# A nanobody interface on a Bacillales acetyltransferase

## The covered surface

The nanobody covers a surface of loops and short strands on an acetyltransferase from Bacillales, where aliphatic and aromatic side chains lie among histidines and a few charged groups. Every structure and every verdict on binding here is computed, and none is measured.

Target sequence: GLPLVRFEVVIHPSAVISGSARIQNGTVVMASSVIQADADVGIHTIVNTGAIVEHDNRIGNYVHLSPGTVLTGGVTVMEGAHLGAGTAVIPGKTIGRWSVTGAGSAVIHDIPDDCTAVGVPARKIK

Starting nanobody: EVQLVESGGGLVEAGGSLRLSCVASGLTGSILSEAWFRQVPGQEREFVSHINLELGLIYYADSVKGRFTISRDNAKNAMYLQMNELKPDDTAVYYCAALVELLEPDGGPIMERFWGQGTQVTVSS

Here is the predicted structure of the unmutated complex.
Amino acid sequence: GLPLVRFEVVIHPSAVISGSARIQNGTVVMASSVIQADADVGIHTIVNTGAIVEHDNRIGNYVHLSPGTVLTGGVTVMEGAHLGAGTAVIPGKTIGRWSVTGAGSAVIHDIPDDCTAVGVPARKIK
Amino acid sequence: EVQLVESGGGLVEAGGSLRLSCVASGLTGSILSEAWFRQVPGQEREFVSHINLELGLIYYADSVKGRFTISRDNAKNAMYLQMNELKPDDTAVYYCAALVELLEPDGGPIMERFWGQGTQVTVSS
């Protein structure tokens, strides 16, 4: 049959979400993920399996946080960014619009818009 | 080498329709997501529509919701944007983009976003 579900937000029961976090419509939150206090998550964002969104994070629209991504406190992820599985971001850093991090990247500097950064530490390759 | 080629742009009167195409070639791995953007000279690039292929999710910017429809032919690696009820404010260069998983000989998969060169859409009043 046709899809019967019209979701504002789809949250897996095993996700742990702080009461002060805000999650906008169309966002999906997968199993075992964590969204902590005062985090804001935009529309149509994917918080994939086991991703950790720590306190005061600002996550834009159309973002994909791949499985096992760890965003520490005060991280900003701009519209459209795709963080590869297991990316770790130190406090206060910004991932630019429509940028991509490679799997297992360690982000210790801001990542500009429209680029790909990979490695430990993450470095722009394009 | 991955290439995205847009087509289908042109001049159309207000209220008319156009269908844009974006064909990907040179893929060594999978397309994870695809999107349409538009840009008016001197302005920032504006998001139009996105399709997440992993989860089958489709999104539209509020400004085009109900008028534009994104679709895909998986066999051809082609994405389409059907644009109906066009307005002068829709005039822009339209770009397609794809997030692609690339298979590197020694480094395993890496992900990279590729962009087309754009196709002009002009809507006259």

Residues are numbered sequentially along each chain, without an antibody numbering scheme. At the start, the binder's CDR2 lies over target Met30, His44, Ile46 and Tyr62, while CDR3 reaches target Gly80, His82, Trp98, Val100 and Lys126. From the binder's framework, Phe37 and Phe47 meet target Trp98, and Arg45 forms a salt bridge with target Asp114.

Each mutant carries one or more swaps in the binder and is compared with the incumbent, the best design up to that point.

## CDR2 and the target patch from Met30 to His64

With L55P+Y59N+L99F, predicted affinity falls sharply, and the starting design stays. In that design, binder Leu55 rests against target Met30 and Ile46, Tyr59 against target His44 and Tyr62, and Leu99 against target His82 and Val100. The mutant cannot be placed on the target with confidence, so its contacts are unknown. Proline could distort CDR2 and phenylalanine could crowd its site, but no single swap can be blamed.

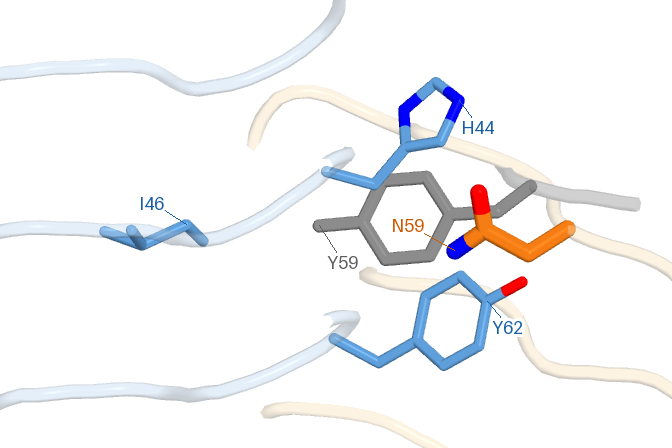
Y59N is shown with target His44, Ile46 and Tyr62, with the old side chain in gray, the new one in orange and target residues in blue. Throughout, dashed lines are the polar contacts of just the one model drawn; the description keeps to bonds found in a majority of the models.

E54G is expected to hurt binding severely and is dropped. Binder Glu54, in CDR2, only grazes target His64, yet the glycine mutant has no reliable bound position. So faint a contact hardly explains the loss. Glycine may loosen the loop that presents binder Leu55 and Leu57.

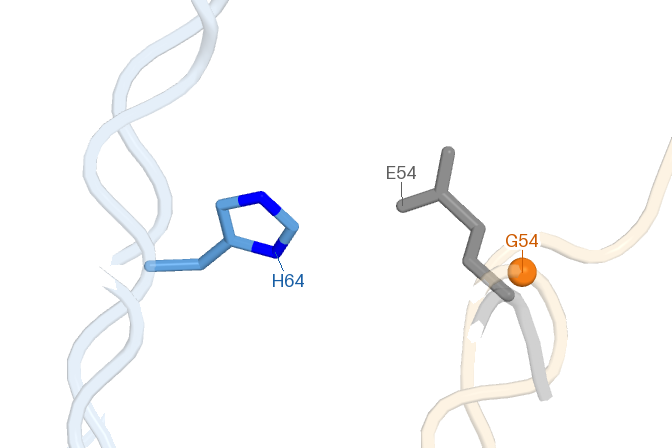
E54G is shown with target His64.

Computed binding goes far down with E54P+L55Y+E112R, leaving the incumbent in place. The swaps replace binder Glu54 near target His64, Leu55 over target Met30 and Ile46, and the CDR3 residue Glu112, which forms a salt bridge with target Lys126. No dependable complex emerges. Arginine facing lysine could be repulsive, and proline and tyrosine could disturb CDR2, but these effects cannot be separated.

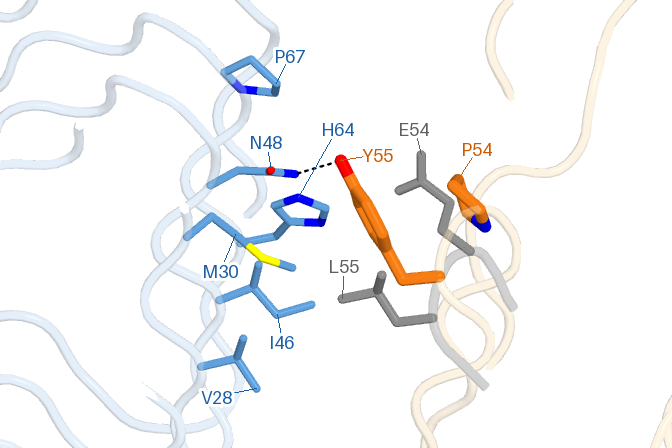
L55Y and E54P are shown with target Val28, Met30, Ile46, Asn48, His64 and Pro67.

## The target's histidines and C-terminal region

M111E raises predicted affinity and becomes the incumbent. Binder Met111, in CDR3, lies against target His82 and Val100. Glutamate gives up the valine contact but stays against the histidine and forms a hydrogen bond with it. A carboxylate is a natural partner for an imidazole NH, and this pairing probably outweighs the lost hydrophobic contact.

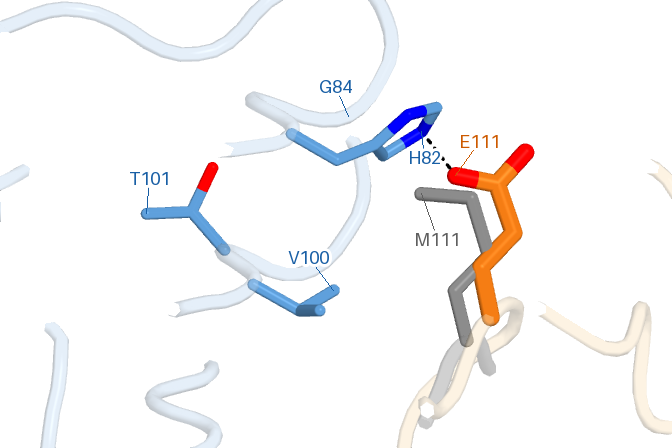
M111E is shown with target His82, Gly84, Val100 and Thr101.

For Y59R, computed binding drops steeply, and the swap is discarded. Binder Tyr59, in CDR2, contacts target His44 and Tyr62. Arginine stays against His44 and hydrogen-bonds to it and to the backbone of target Gly26 and His44. However, the Tyr62 contact disappears, and binder Leu57 comes away from target Ile46. The new polar bonds seem to be poor compensation for that packing.

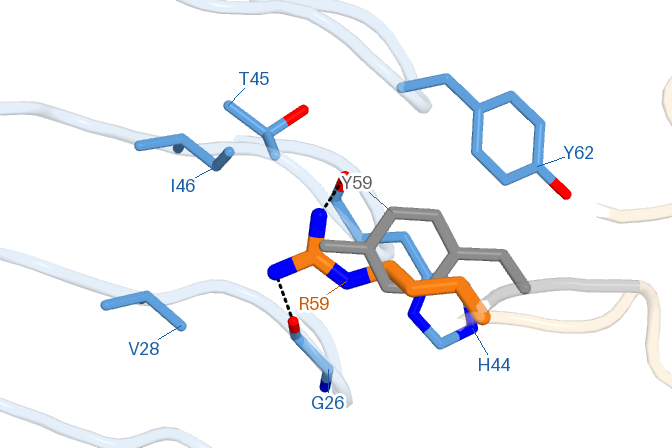
Y59R is shown with target Gly26, Val28, His44, Thr45, Ile46 and Tyr62.

P109W is expected to hurt and is not kept. Binder Pro109, in CDR3, nestles against target Thr116, Val118 and Ile125, whereas tryptophan finds no lasting partner. Binder Arg113 gains a contact with target Val100, evidently too little to compensate. The compact proline ring probably both fits this patch and helps shape the loop.

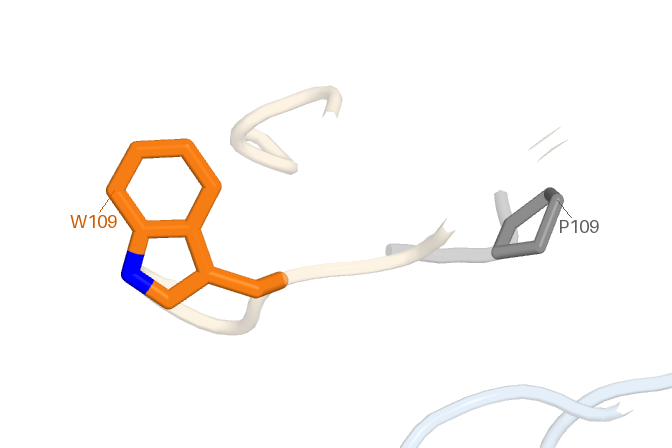
P109W is shown with the old binder laid onto the new pose and no target residue close enough to be drawn.

I110L leaves predicted affinity about the same, so isoleucine stays. Binder Ile110, in CDR3, contacts target Ala103, while leucine only brushes target Val118 and Ile125. The exchange of one small hydrophobic contact for another appears to matter little.

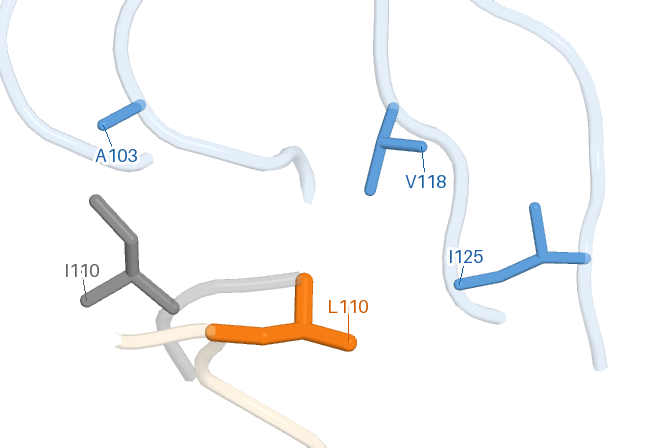
I110L is shown with target Ala103, Val118 and Ile125.

## CDR2 over target Ile46 and Tyr62

Predicted affinity falls with L57F, and the incumbent stands. Binder Leu57 sits against target Ile46. Phenylalanine keeps that contact and also reaches target Val28, so the contacts alone do not explain the decline. A flat, rigid ring may fit here less comfortably than a branched aliphatic chain.

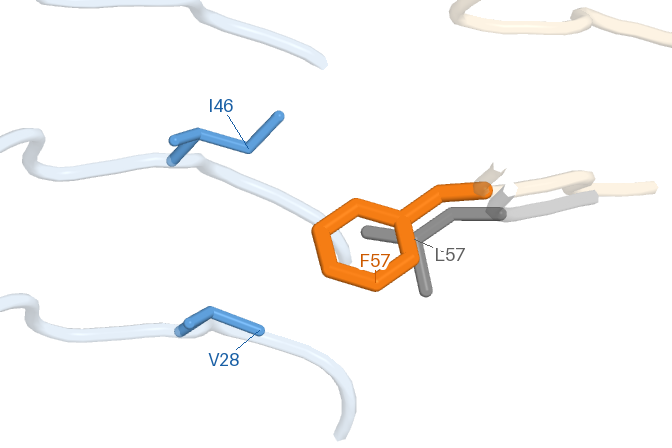
L57F is shown with target Val28 and Ile46.

With Y59A, computed binding goes up, and this mutant takes over as the incumbent. Alanine at binder position 59 contacts target His44 and Tyr62 just as tyrosine does, so the ring is not needed to reach either. A methyl group may let CDR2 settle with less crowding, a reading that also fits the poor result with the long arginine.

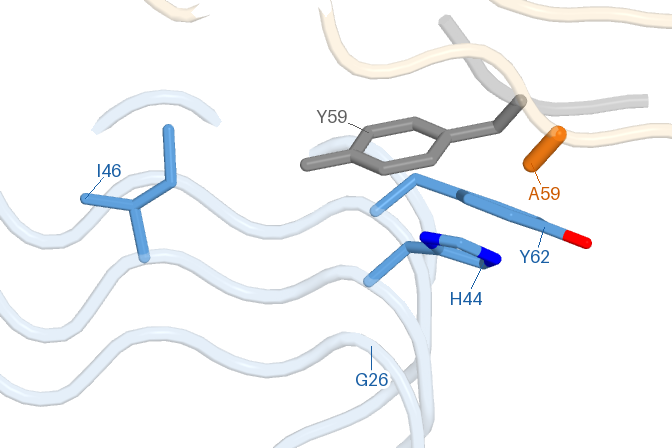
Y59A is shown with target Gly26, His44, Ile46 and Tyr62.

## Target Trp98, Ile125 and Lys126

A35V+L103I+F114W is expected to help, and all three swaps are carried forward. In CDR1, binder Ala35 has no stable target contact, but valine reaches target Trp98. In CDR3, binder Phe114 only skims target Lys126, whereas tryptophan lies against it. Binder position 103, also in CDR3, has no steady partner before or after. Added nonpolar surface against the target's indole ring and lysine chain is a plausible source of the gain, although no swap is tested alone.

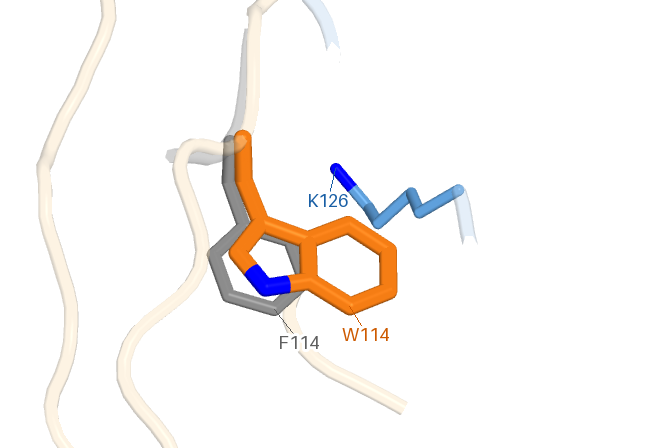
F114W is shown with target Lys126.

Computed binding is essentially unchanged by I110M, which is not adopted. In the present incumbent, binder Ile110 just grazes target Ile125, and methionine makes no persistent contact. Losing so marginal a contact seems to cost little.

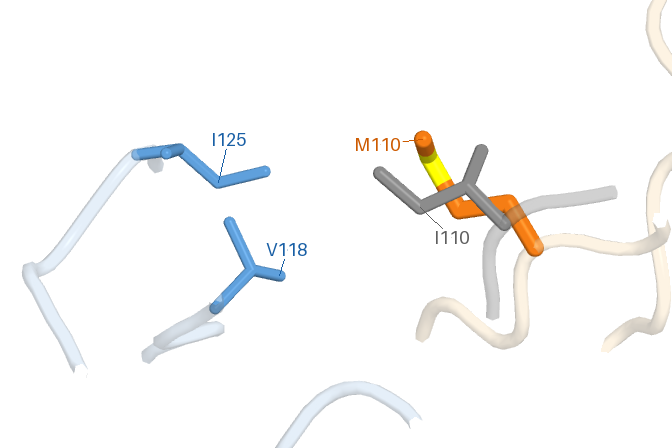
I110M is shown with target Val118 and Ile125.

I110R likewise holds predicted affinity level, and the incumbent remains. Arginine lies more fully against target Ile125 than binder Ile110 does, presumably through the aliphatic part of its chain. Tolerance of both charged and hydrophobic residues suggests that this position is at the exposed rim of the interface.

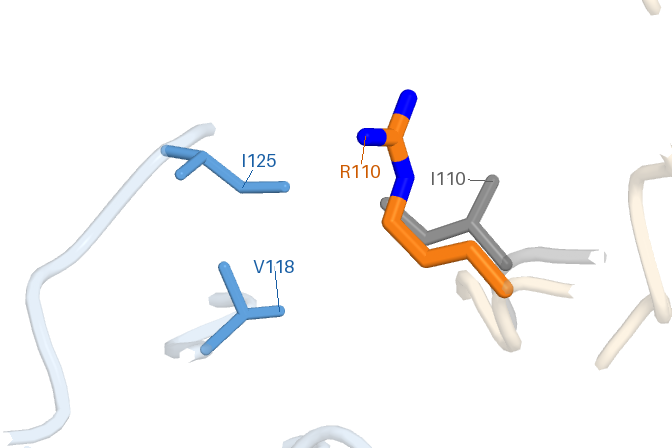
I110R is shown with target Val118 and Ile125.

## The three CDRs across the site

L57Y lowers predicted affinity and is set aside. Binder Leu57 rests on target Ile46, but tyrosine leaves that residue for target His44, touching it and hydrogen-bonding to its backbone. Since phenylalanine also does worse while keeping the Ile46 contact, the simplest inference is that an aromatic ring is an awkward shape for this position.

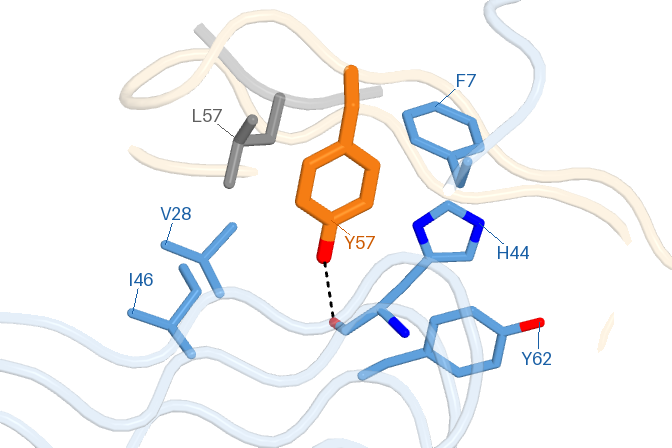
L57Y is shown with target Phe7, Val28, His44, Ile46 and Tyr62.

S30T+E34Y+I110R makes no appreciable difference to computed binding and is not retained. Binder positions 30 and 34, in CDR1, have no consistent target contact with either the old or the new residues. Arginine at binder position 110 lies against target Val118 and Ile125, where isoleucine only brushes the latter. The result matches that of I110R alone.

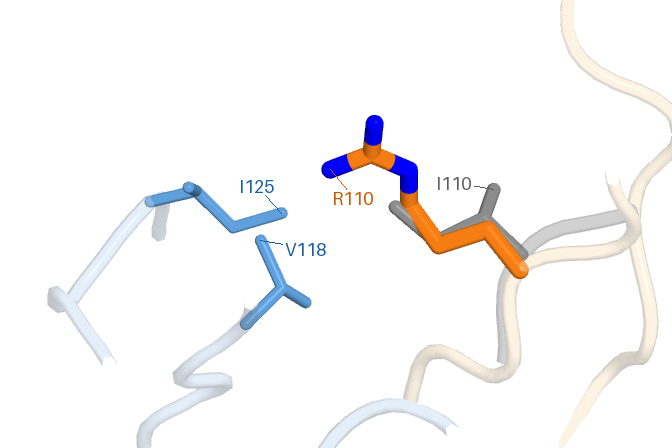
I110R is shown with target Val118 and Ile125.

With E54L, computed binding goes down, so glutamate stays. The faint contact of binder Glu54 with target His64 vanishes, and leucine makes no stable replacement. Glycine also does badly here, so glutamate may support the loop's shape or offer a favorable charge near the histidine. The contacts do not settle the question.

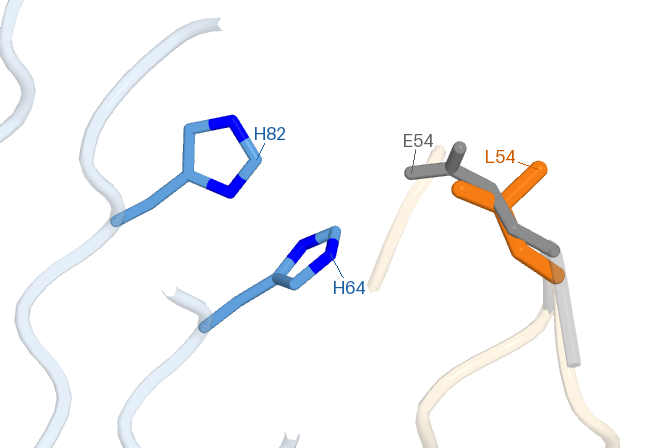
E54L is shown with target His64 and His82.

Predicted affinity plunges with V35I+I51R+R113W, and the incumbent holds. Binder position 35 still touches target Trp98, and position 51, in CDR2, has no steady contact either way. In CDR3, binder Arg113 hydrogen-bonds to the backbone of target Gly80 and Trp98, and its own backbone bonds to target Lys126. Tryptophan keeps the arginine's packing against target Trp98 and Val100 but loses all these bonds. Binder Phe47 and His50 also part from target Trp98, and binder Leu99 from target Val100. The broken polar network is a likely contributor, though the other two swaps may share responsibility.

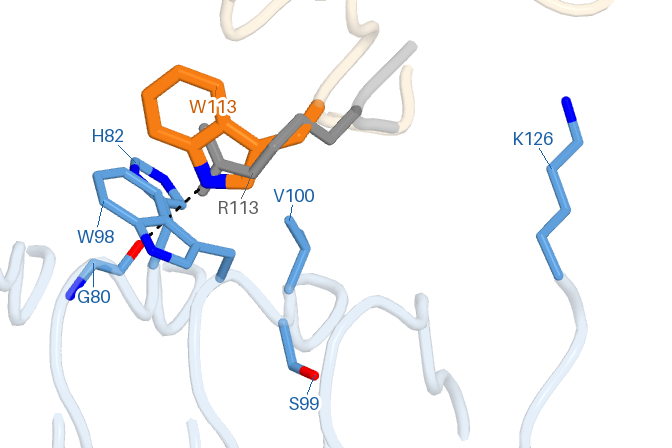
R113W is shown with target Gly80, His82, Trp98, Ser99, Val100 and Lys126.

E34Y alone is expected neither to help nor to hurt, and it is not taken up. Neither glutamate nor tyrosine at this CDR1 position engages the target steadily, consistent with the neutral triple mutant that contains the same swap.

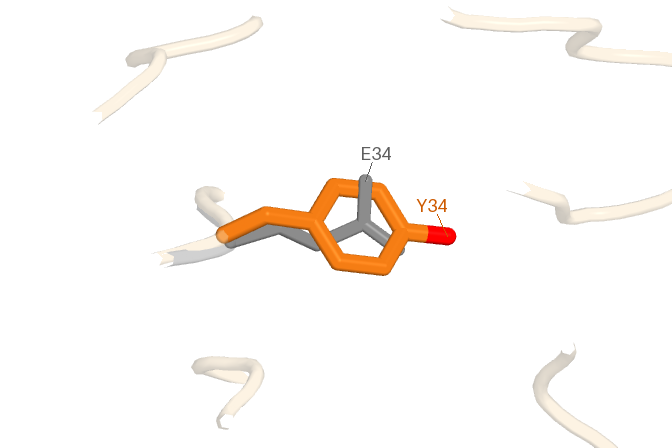
E34Y is shown with no target residue close enough to be drawn.

## The whole interface

The best design overall is A35V+Y59A+L103I+M111E+F114W. Its predicted binding is far better than that of the starting nanobody, and its interface is modelled with confidence.

Final nanobody: EVQLVESGGGLVEAGGSLRLSCVASGLTGSILSEVWFRQVPGQEREFVSHINLELGLIAYADSVKGRFTISRDNAKNAMYLQMNELKPDDTAVYYCAALVELIEPDGGPIEERWWGQGTQVTVSS

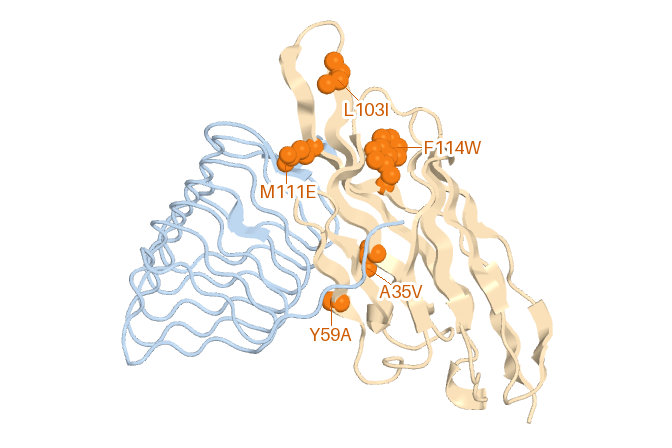
The whole final complex is shown with the target in pale blue, the binder in pale orange and the side chains that differ from the start as orange spheres.

The predictions favor a binder that surrounds target Trp98 with nonpolar and ring-bearing side chains, here Val35, Phe37, Phe47 and His50. Binder Arg113 adds hydrogen bonds to the nearby target backbone, and binder Arg45 pairs with target Asp114, although neither role is tested in isolation. Target His82 favors a hydrogen-bonding glutamate at binder position 111, with binder Leu99 covering target His82 and Val100. Binder Glu112 and Trp114 lie against target Lys126, and a compact proline at binder position 109 suits the patch around target Ile125.

In CDR2, the favored arrangement places binder Asn52, Leu55 and Leu57 over target Ile46, a small alanine at 59 against target His44 and Tyr62, and glutamate at 54. The swaps to avoid, by these predictions, are aromatic rings at binder position 57, arginine at 59, glycine or leucine at 54 and tryptophan at 109. Binder positions 34 and 110 tolerate the changes tried, and extra contacts are not expected to help when they come at the expense of an existing fit.